Q: What surface does this nanobody cover on its target, a DUF5753 domain-containing protein from Thermomonosporaceae?

Target: MGPLRPLNVPAGRHLMAWRTRLGRSTAIRNLDQLAVALQARRYRLVKLYQADELPGRPPLLWVFALGPDEHVRIAVGVRAMLGGGWAYYEAGRGARGYLSSCDNLKHATDQVDGLLKHRMFPSTW

Starting nanobody: QLQLVESGGGLVQAGGSMRLSCAASRNVFLPYMGWHRQAPGKQRELVAKIIIEITNYADSVKGRFTISRDNTKNTVYLQMNSLKVEDTAVYYCAAKVDLNSPYYWGQGTQVTVSS

Folding the sequences together gives this model.
Amino acid sequence: MGPLRPLNVPAGRHLMAWRTRLGRSTAIRNLDQLAVALQARRYRLVKLYQADELPGRPPLLWVFALGPDEHVRIAVGVRAMLGGGWAYYEAGRGARGYLSSCDNLKHATDQVDGLLKHRMFPSTW
Amino acid sequence: QLQLVESGGGLVQAGGSMRLSCAASRNVFLPYMGWHRQAPGKQRELVAKIIIEITNYADSVKGRFTISRDNTKNTVYLQMNSLKVEDTAVYYCAAKVDLNSPYYWGQGTQVTVSS
Repeated sequence: MGPLRPLNVPAGRHLMAWRTRLGRSTAIRNLDQLAVALQARRYRLVKLYQADELPGRPPLLWVFALGPDEHVRIAVGVRAMLGGGWAYYEAGRGARGYLSSCDNLKHATDQVDGLLKHRMFPSTW
Repeated sequence: QLQLVESGGGLVQAGGSMRLSCAASRNVFLPYMGWHRQAPGKQRELVAKIIIEITNYADSVKGRFTISRDNTKNTVYLQMNSLKVEDTAVYYCAAKVDLNSPYYWGQGTQVTVSS
């Protein structure tokens, strides 16, 4: 029996980043499911999935507010969760960007819709 | 139909600075806006682009040129510092209404850098 070599276990954040990069096709599939749901609500979308245009960057779904306020927008990404599964996150907000498990598409759609409406009409929402 | 109008070109001495502006005619967010240039006898080349919020530069202008945009308008700017004679070209504003759409082009503005 050979000697067991201890492995350095990456910090949870580094492990999740590594799993997220390996799961690029899973992330794109989940973003496309969200895109279909948001497009059914008439939101304008831009899919930034192409590695050639933006090498080394994760796939993002950009969602734009309706009507004249298209400068109001949100970027959605997908990350692996520590306990397994995948979640939608608003890009650029770290843990505070959590939106929903990818298994709950309706909740994710409602969260994005609510955030855009709040940002369009902050005194009302 | 999208129209792009460039302004700010002209004559400048080498080592000088110049700022170009480009305004789009429609009030719709343009996910791609950028600057290209064409020197006499050469092919048009990318100078700088913004894809939503992400900037990218040609190697020949990195550290000297800065692209930016107004968050509430479809206006893009190119700040050109430490200009060289080699930067002499017609500068064209470019935009896309979607990332898979063809480019819309401005008519161009001449930048001439004298030694």

A: It covers a hydrophobic patch around target Val46, Leu54, Trp62 and Phe64, bordered by charged Arg44, Glu53, Arg57, Glu70 and Arg73. Numbering is sequential along each chain, with no antibody scheme. All structures and binding effects here are computed, not measured.

Q: How does the first trial go, changing binder Glu53 to Ile and Asn100 to Thr?

A: Binder Glu53 touches target Trp62 and forms a salt bridge with Arg73, while Asn100 grazes target Gln50. The pair is disfavored by the calculation. Ile53 keeps only Trp62 and Thr100 has no steady contact, but neither change can be singled out.

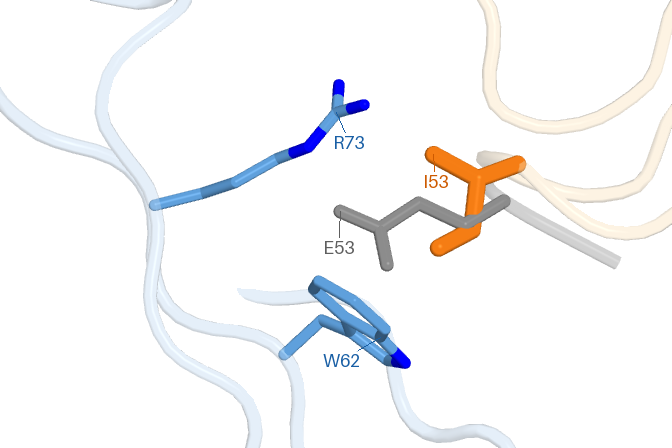
Binder Glu53 to Ile near target Trp62 and Arg73, with the old side chain gray, the new one orange and target residues blue. Throughout, dashed lines are the polar contacts of just the one model drawn; the text counts only contacts that most of the models share.

Q: What about Val28 to Tyr with Lys49 to Tyr?

A: Val28 brushes target Arg44 and Glu70, and Lys49 hardly reaches target Glu53. The modelled interaction gets stronger, so this becomes the parent, the design that further changes build on. Tyr28 remains peripheral, but Tyr49 rests against target Glu53. Binder Tyr32 and Lys96 also engage that glutamate, and Ile51 reaches target Leu54. A closer fit around this loop may explain the pair's gain.

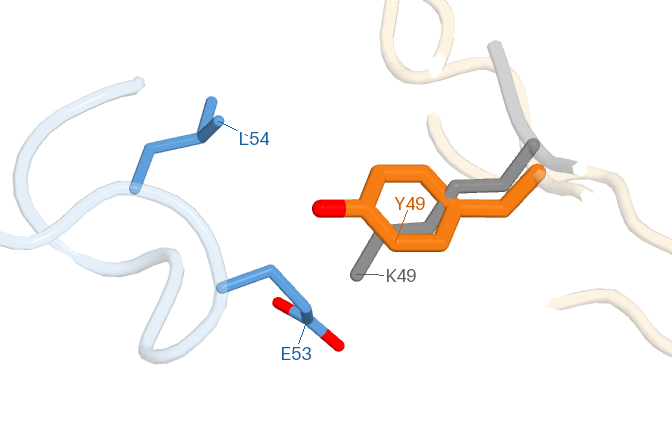
Binder Lys49 to Tyr beside target Glu53 and Leu54.

Q: And Val97 to Asp, in the binder's CDR3 loop?

A: Val97 only skims target Arg44. The change comes out ahead in the prediction and joins the parent. Asp97 makes a backbone hydrogen bond to Arg44, and binder Tyr28 settles against the same arginine. Aspartate may help by positioning the loop.

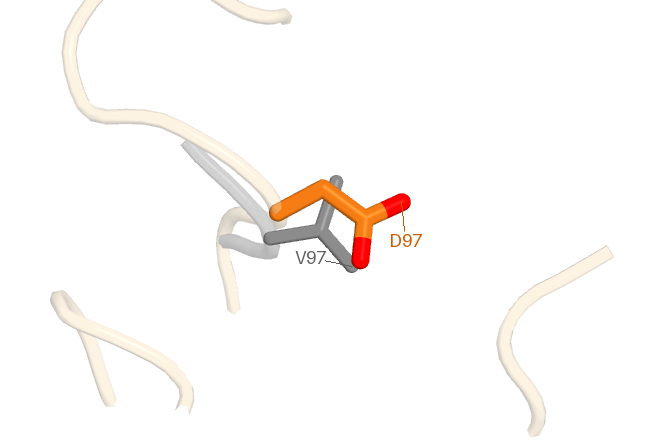
Binder Val97 to Asp, with no target residue near enough to draw.

Q: What does binder Ile54 to Phe do in CDR2?

A: Ile54 lies against target Leu54 and Arg57. The modelled interaction gets much weaker. Phenylalanine keeps both neighbors and adds target Leu48, so the contacts do not explain the loss.

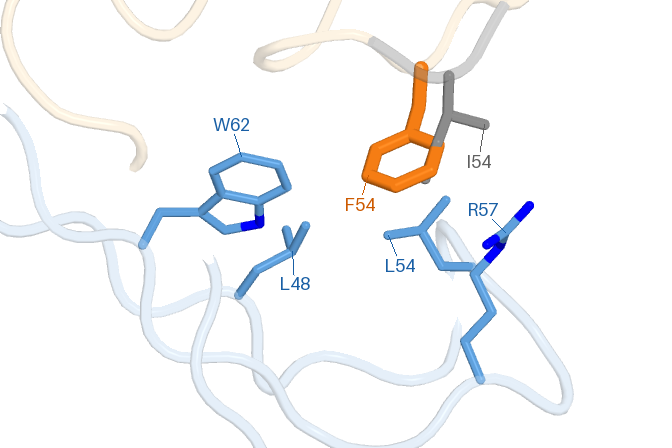
Binder Ile54 to Phe among target Leu48, Leu54, Arg57 and Trp62.

Q: How about binder Glu53 to Tyr?

A: In the parent, this glutamate forms a salt bridge with target Arg73. The prediction is about level, and the parent stays. Tyr53 touches target Trp62 and Arg73 and hydrogen-bonds to the latter, suggesting that a negative charge is optional here.

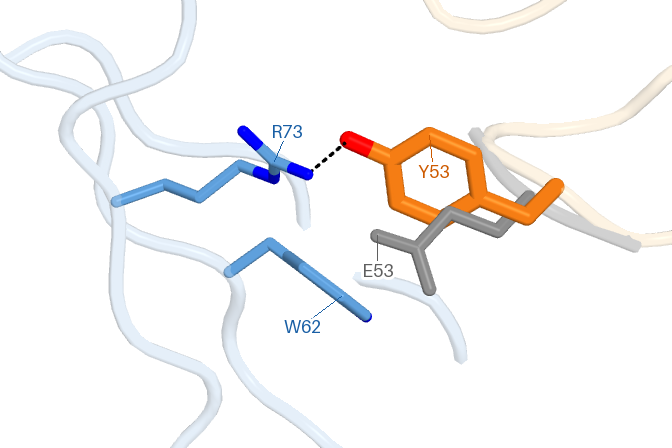
Binder Glu53 to Tyr beside target Trp62 and Arg73.

Q: And its neighbor, Ile52 to Glu?

A: Ile52 sits on target Val46 and Trp62. The calculation strongly disfavors the change. No reliable binding arrangement emerges, plausibly because burying a charge against hydrophobic side chains is costly.

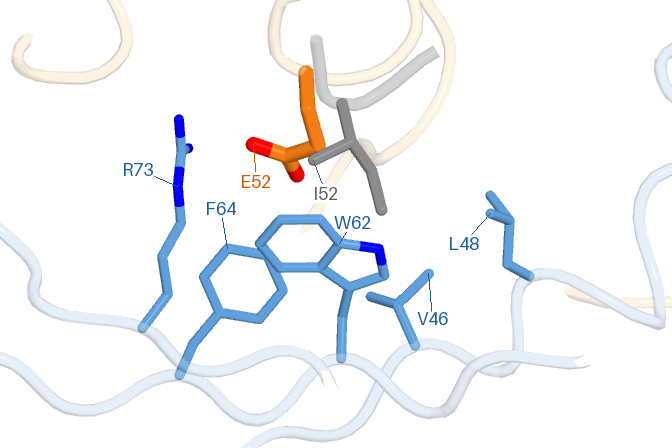
Binder Ile52 to Glu, overlaid on the parent's pose, with target Val46, Trp62 and Phe64.

Q: What happens with Tyr28 to Val plus Asp98 to Glu?

A: Both original residues meet target Arg44, Tyr28 by packing and Asp98 through a salt bridge. The variant comes out far behind in the prediction. Neither replacement holds a steady contact, so a looser grip on Arg44 is a likely cause, though each change's share is unknown.

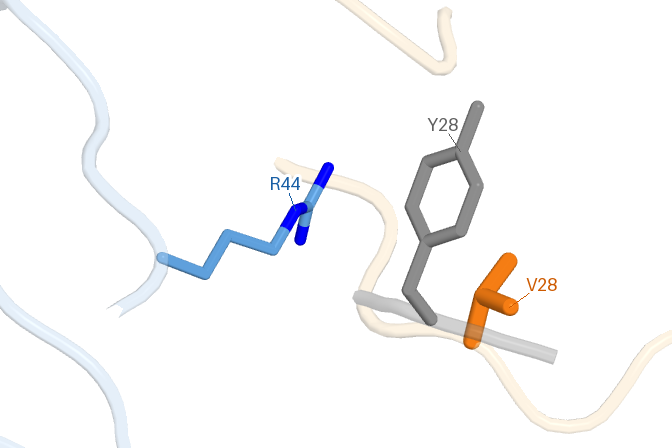
Binder Tyr28 to Val near target Arg44.

Q: How does Ile51 to Arg fare in CDR2?

A: Ile51 nestles against target Glu53 and Leu54. The modelled interaction becomes far weaker, and the binder cannot be placed confidently. Despite the nearby glutamate, a long charged side chain probably fits poorly.

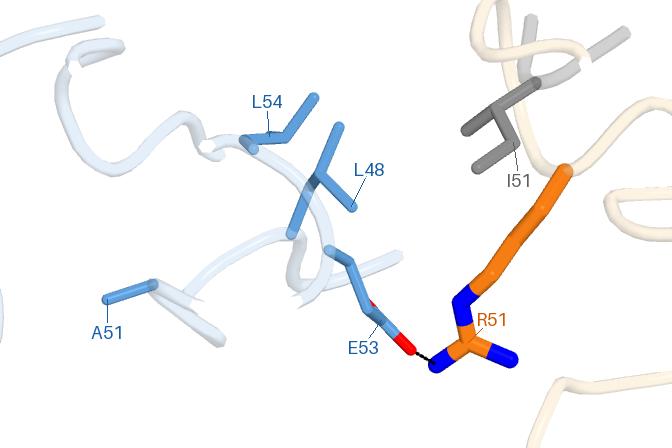
Binder Ile51 to Arg among target Leu48, Ala51, Glu53 and Leu54.

Q: And Ile51 to Trp?

A: This replaces the same contacts with target Glu53 and Leu54. It too is heavily disfavored by the calculation, with no dependable pose. Hydrophobicity alone seems insufficient, and size and shape probably matter.

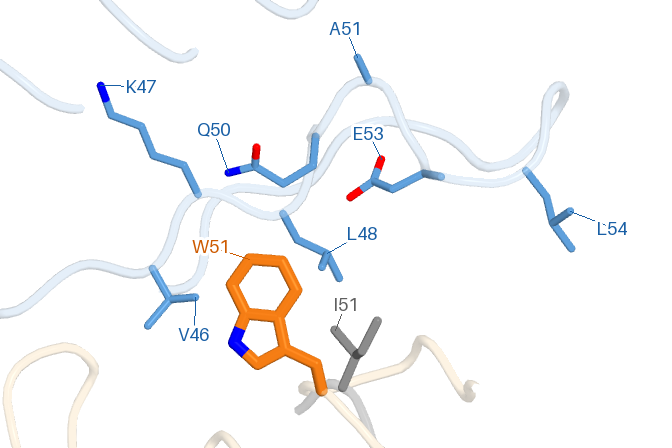
Binder Ile51 to Trp near target Leu48, Glu53 and Leu54.

Q: What about Tyr32 to Arg in CDR1?

A: Tyr32 leans on target Glu53. The change falls far behind in the prediction. Arg32 forms a salt bridge with that glutamate, but binder Lys96 and Tyr103 lose their bonds to it. The new charge pair appears to disrupt a better network.

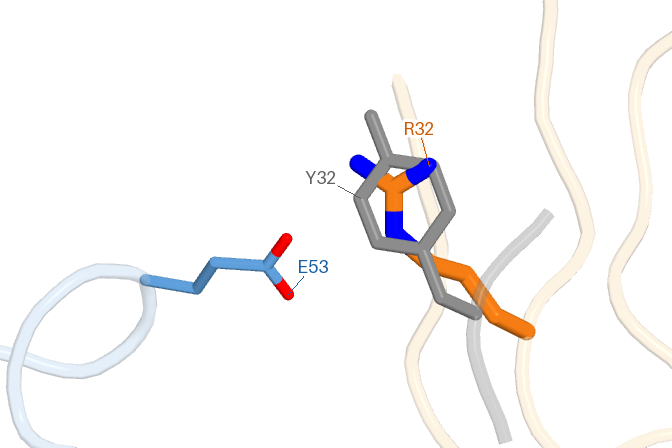
Binder Tyr32 to Arg beside target Glu53.

Q: And binder Tyr49 to His?

A: Tyr49 lies against target Glu53 and hydrogen-bonds to its backbone. The modelled interaction weakens sharply. His49 makes no lasting contact, and binder Tyr28, Tyr32 and Leu99 lose packing as well. Histidine is probably too short to replace tyrosine's ring and hydroxyl.

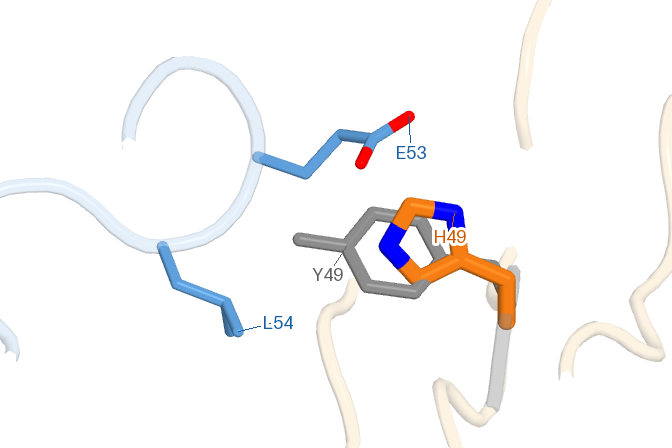
Binder Tyr49 to His near target Glu53 and Leu54.

Q: What comes of Ile52 to Val together with Leu99 to His?

A: Ile52 covers target Val46 and Trp62, while Leu99 spans target Val46, Leu48, Gln50 and Ala51. The calculation strongly disfavors the pair and finds no trustworthy pose. Either a shorter side chain at 52 or a more polar one at 99 could erode the hydrophobic center.

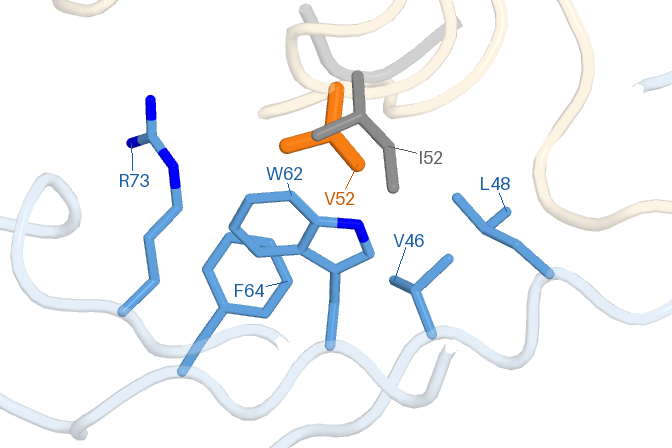
Binder Ile52 to Val near target Val46, Trp62 and Phe64.

Q: What does binder Glu53 to Ser do?

A: The glutamate pairs with target Arg73. The prediction is essentially unchanged, and the parent is kept. Ser53 has no steady partner, so the salt bridge looks dispensable, and its loss alone is unlikely to explain the first trial.

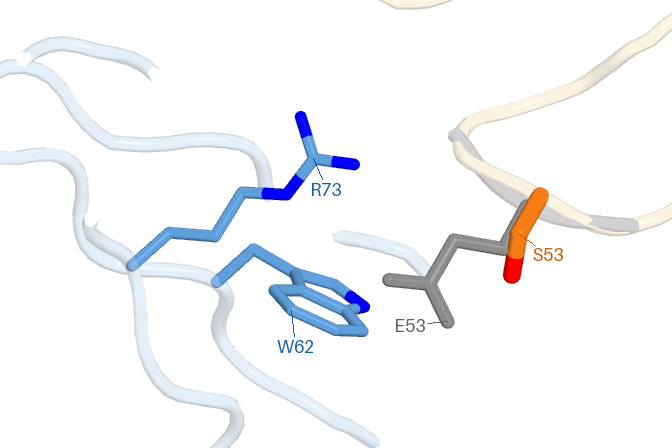
Binder Glu53 to Ser near target Trp62 and Arg73.

Q: And Leu99 to Gln in CDR3?

A: Leu99 contacts target Val46, Leu48, Gln50 and Ala51. The modelled interaction gets much weaker. Gln99 keeps Gln50 and hydrogen-bonds to the backbone of target Tyr49, but loses the rest. That bond apparently cannot repay the lost hydrophobic packing.

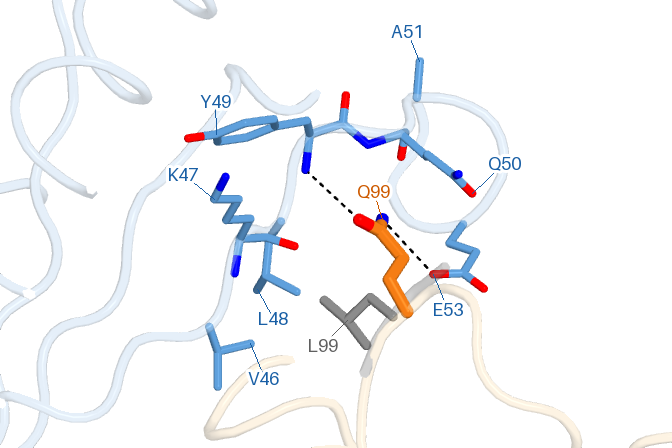
Binder Leu99 to Gln among target Val46, Leu48, Tyr49, Gln50 and Ala51.

Q: How about Ile51 to Lys with Asp97 to Trp?

A: Ile51 touches target Glu53 and Leu54, and Asp97 has its backbone hydrogen bond to target Arg44. The pair comes out far behind in the prediction, without a reliable placement. That fits the other Ile51 replacements, although Trp97 may contribute.

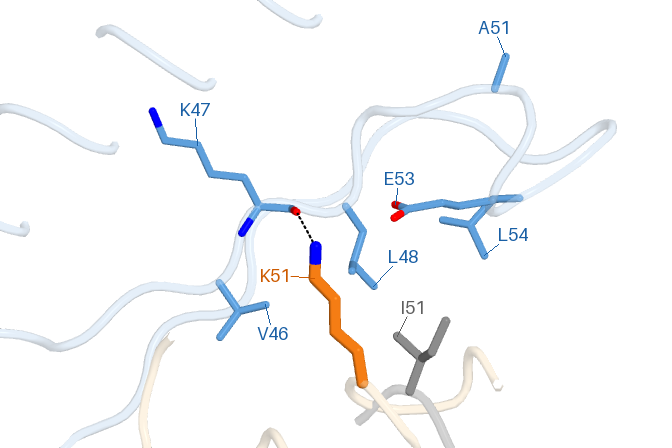
Binder Ile51 to Lys near target Leu48, Glu53 and Leu54.

Q: And Tyr28 to Val with Lys96 to Arg?

A: Tyr28 rests on target Arg44, and Lys96 forms a salt bridge with target Glu53. This trial is strongly disfavored by the calculation. Arg96 keeps the bridge, but Val28 only grazes the target and binder Tyr32 loses its contact with the glutamate. Both trials removing Tyr28 suggest its ring matters, though neither isolates it.

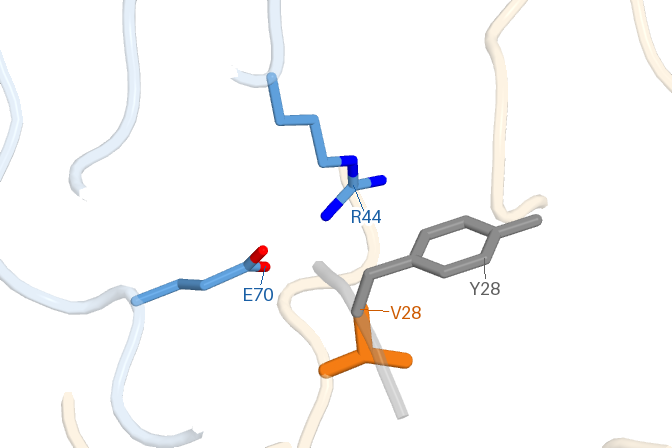
Binder Tyr28 to Val near target Arg44 and Glu70.

Q: What about Asn100 to Val in CDR3?

A: Asn100 lies against target Gln50. The change is favored by the calculation and enters the parent. Val100 keeps that contact, and binder Tyr49 now also reaches target Leu54. A subtle repositioning may be responsible, but the contacts say little.

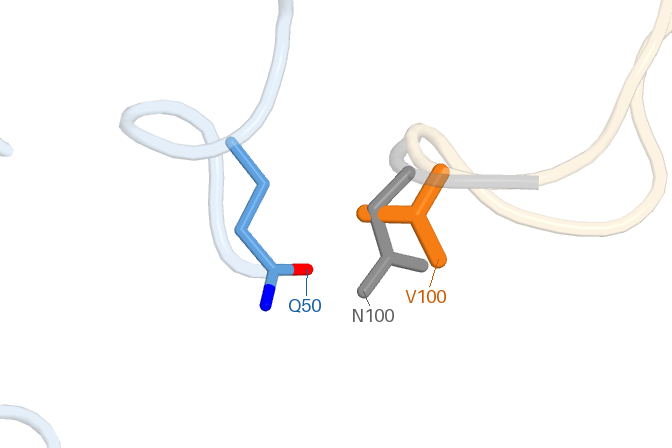
Binder Asn100 to Val beside target Gln50.

Q: Which design is best overall?

A: The one carrying Val28 to Tyr, Lys49 to Tyr, Val97 to Asp and Asn100 to Val. It comes out far ahead of the start in the prediction, with a confidently modelled interface.

Its sequence: QLQLVESGGGLVQAGGSMRLSCAASRNYFLPYMGWHRQAPGKQRELVAYIIIEITNYADSVKGRFTISRDNTKNTVYLQMNSLKVEDTAVYYCAAKDDLVSPYYWGQGTQVTVSS

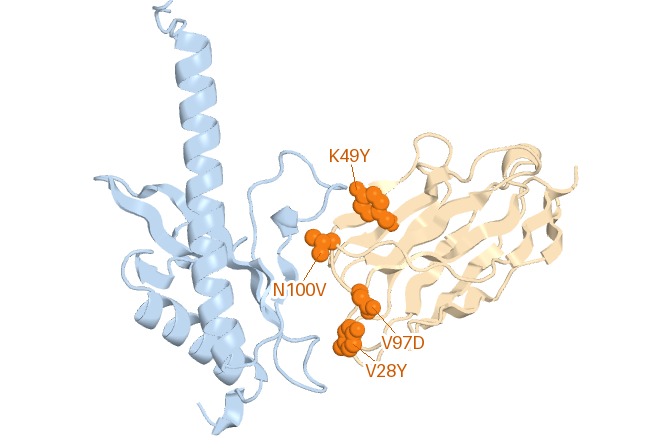
The final complex, with the target pale blue, the binder pale orange and side chains that differ from the start as orange spheres.

Q: So what does this target want from a binder?

A: The predictions favor branched aliphatic side chains over the hydrophobic patch: binder Ile51, Ile52, Ile54 and Leu99. They also favor surrounding target Glu53 with binder Tyr32, Tyr49, Lys96 and Tyr103. Near target Arg44, they support keeping Asp97 and, less certainly, Tyr28 and Asp98. Binder Phe29, never varied, supplies backbone hydrogen bonds to target Arg44 and Glu70. Valine is preferred to asparagine at binder position 100, while position 53 accepts glutamate, tyrosine or serine.

They disfavor charged, polar or bulky aromatic replacements in the hydrophobic center, and new salt bridges or hydrogen bonds that cost its packing or the network around target Glu53.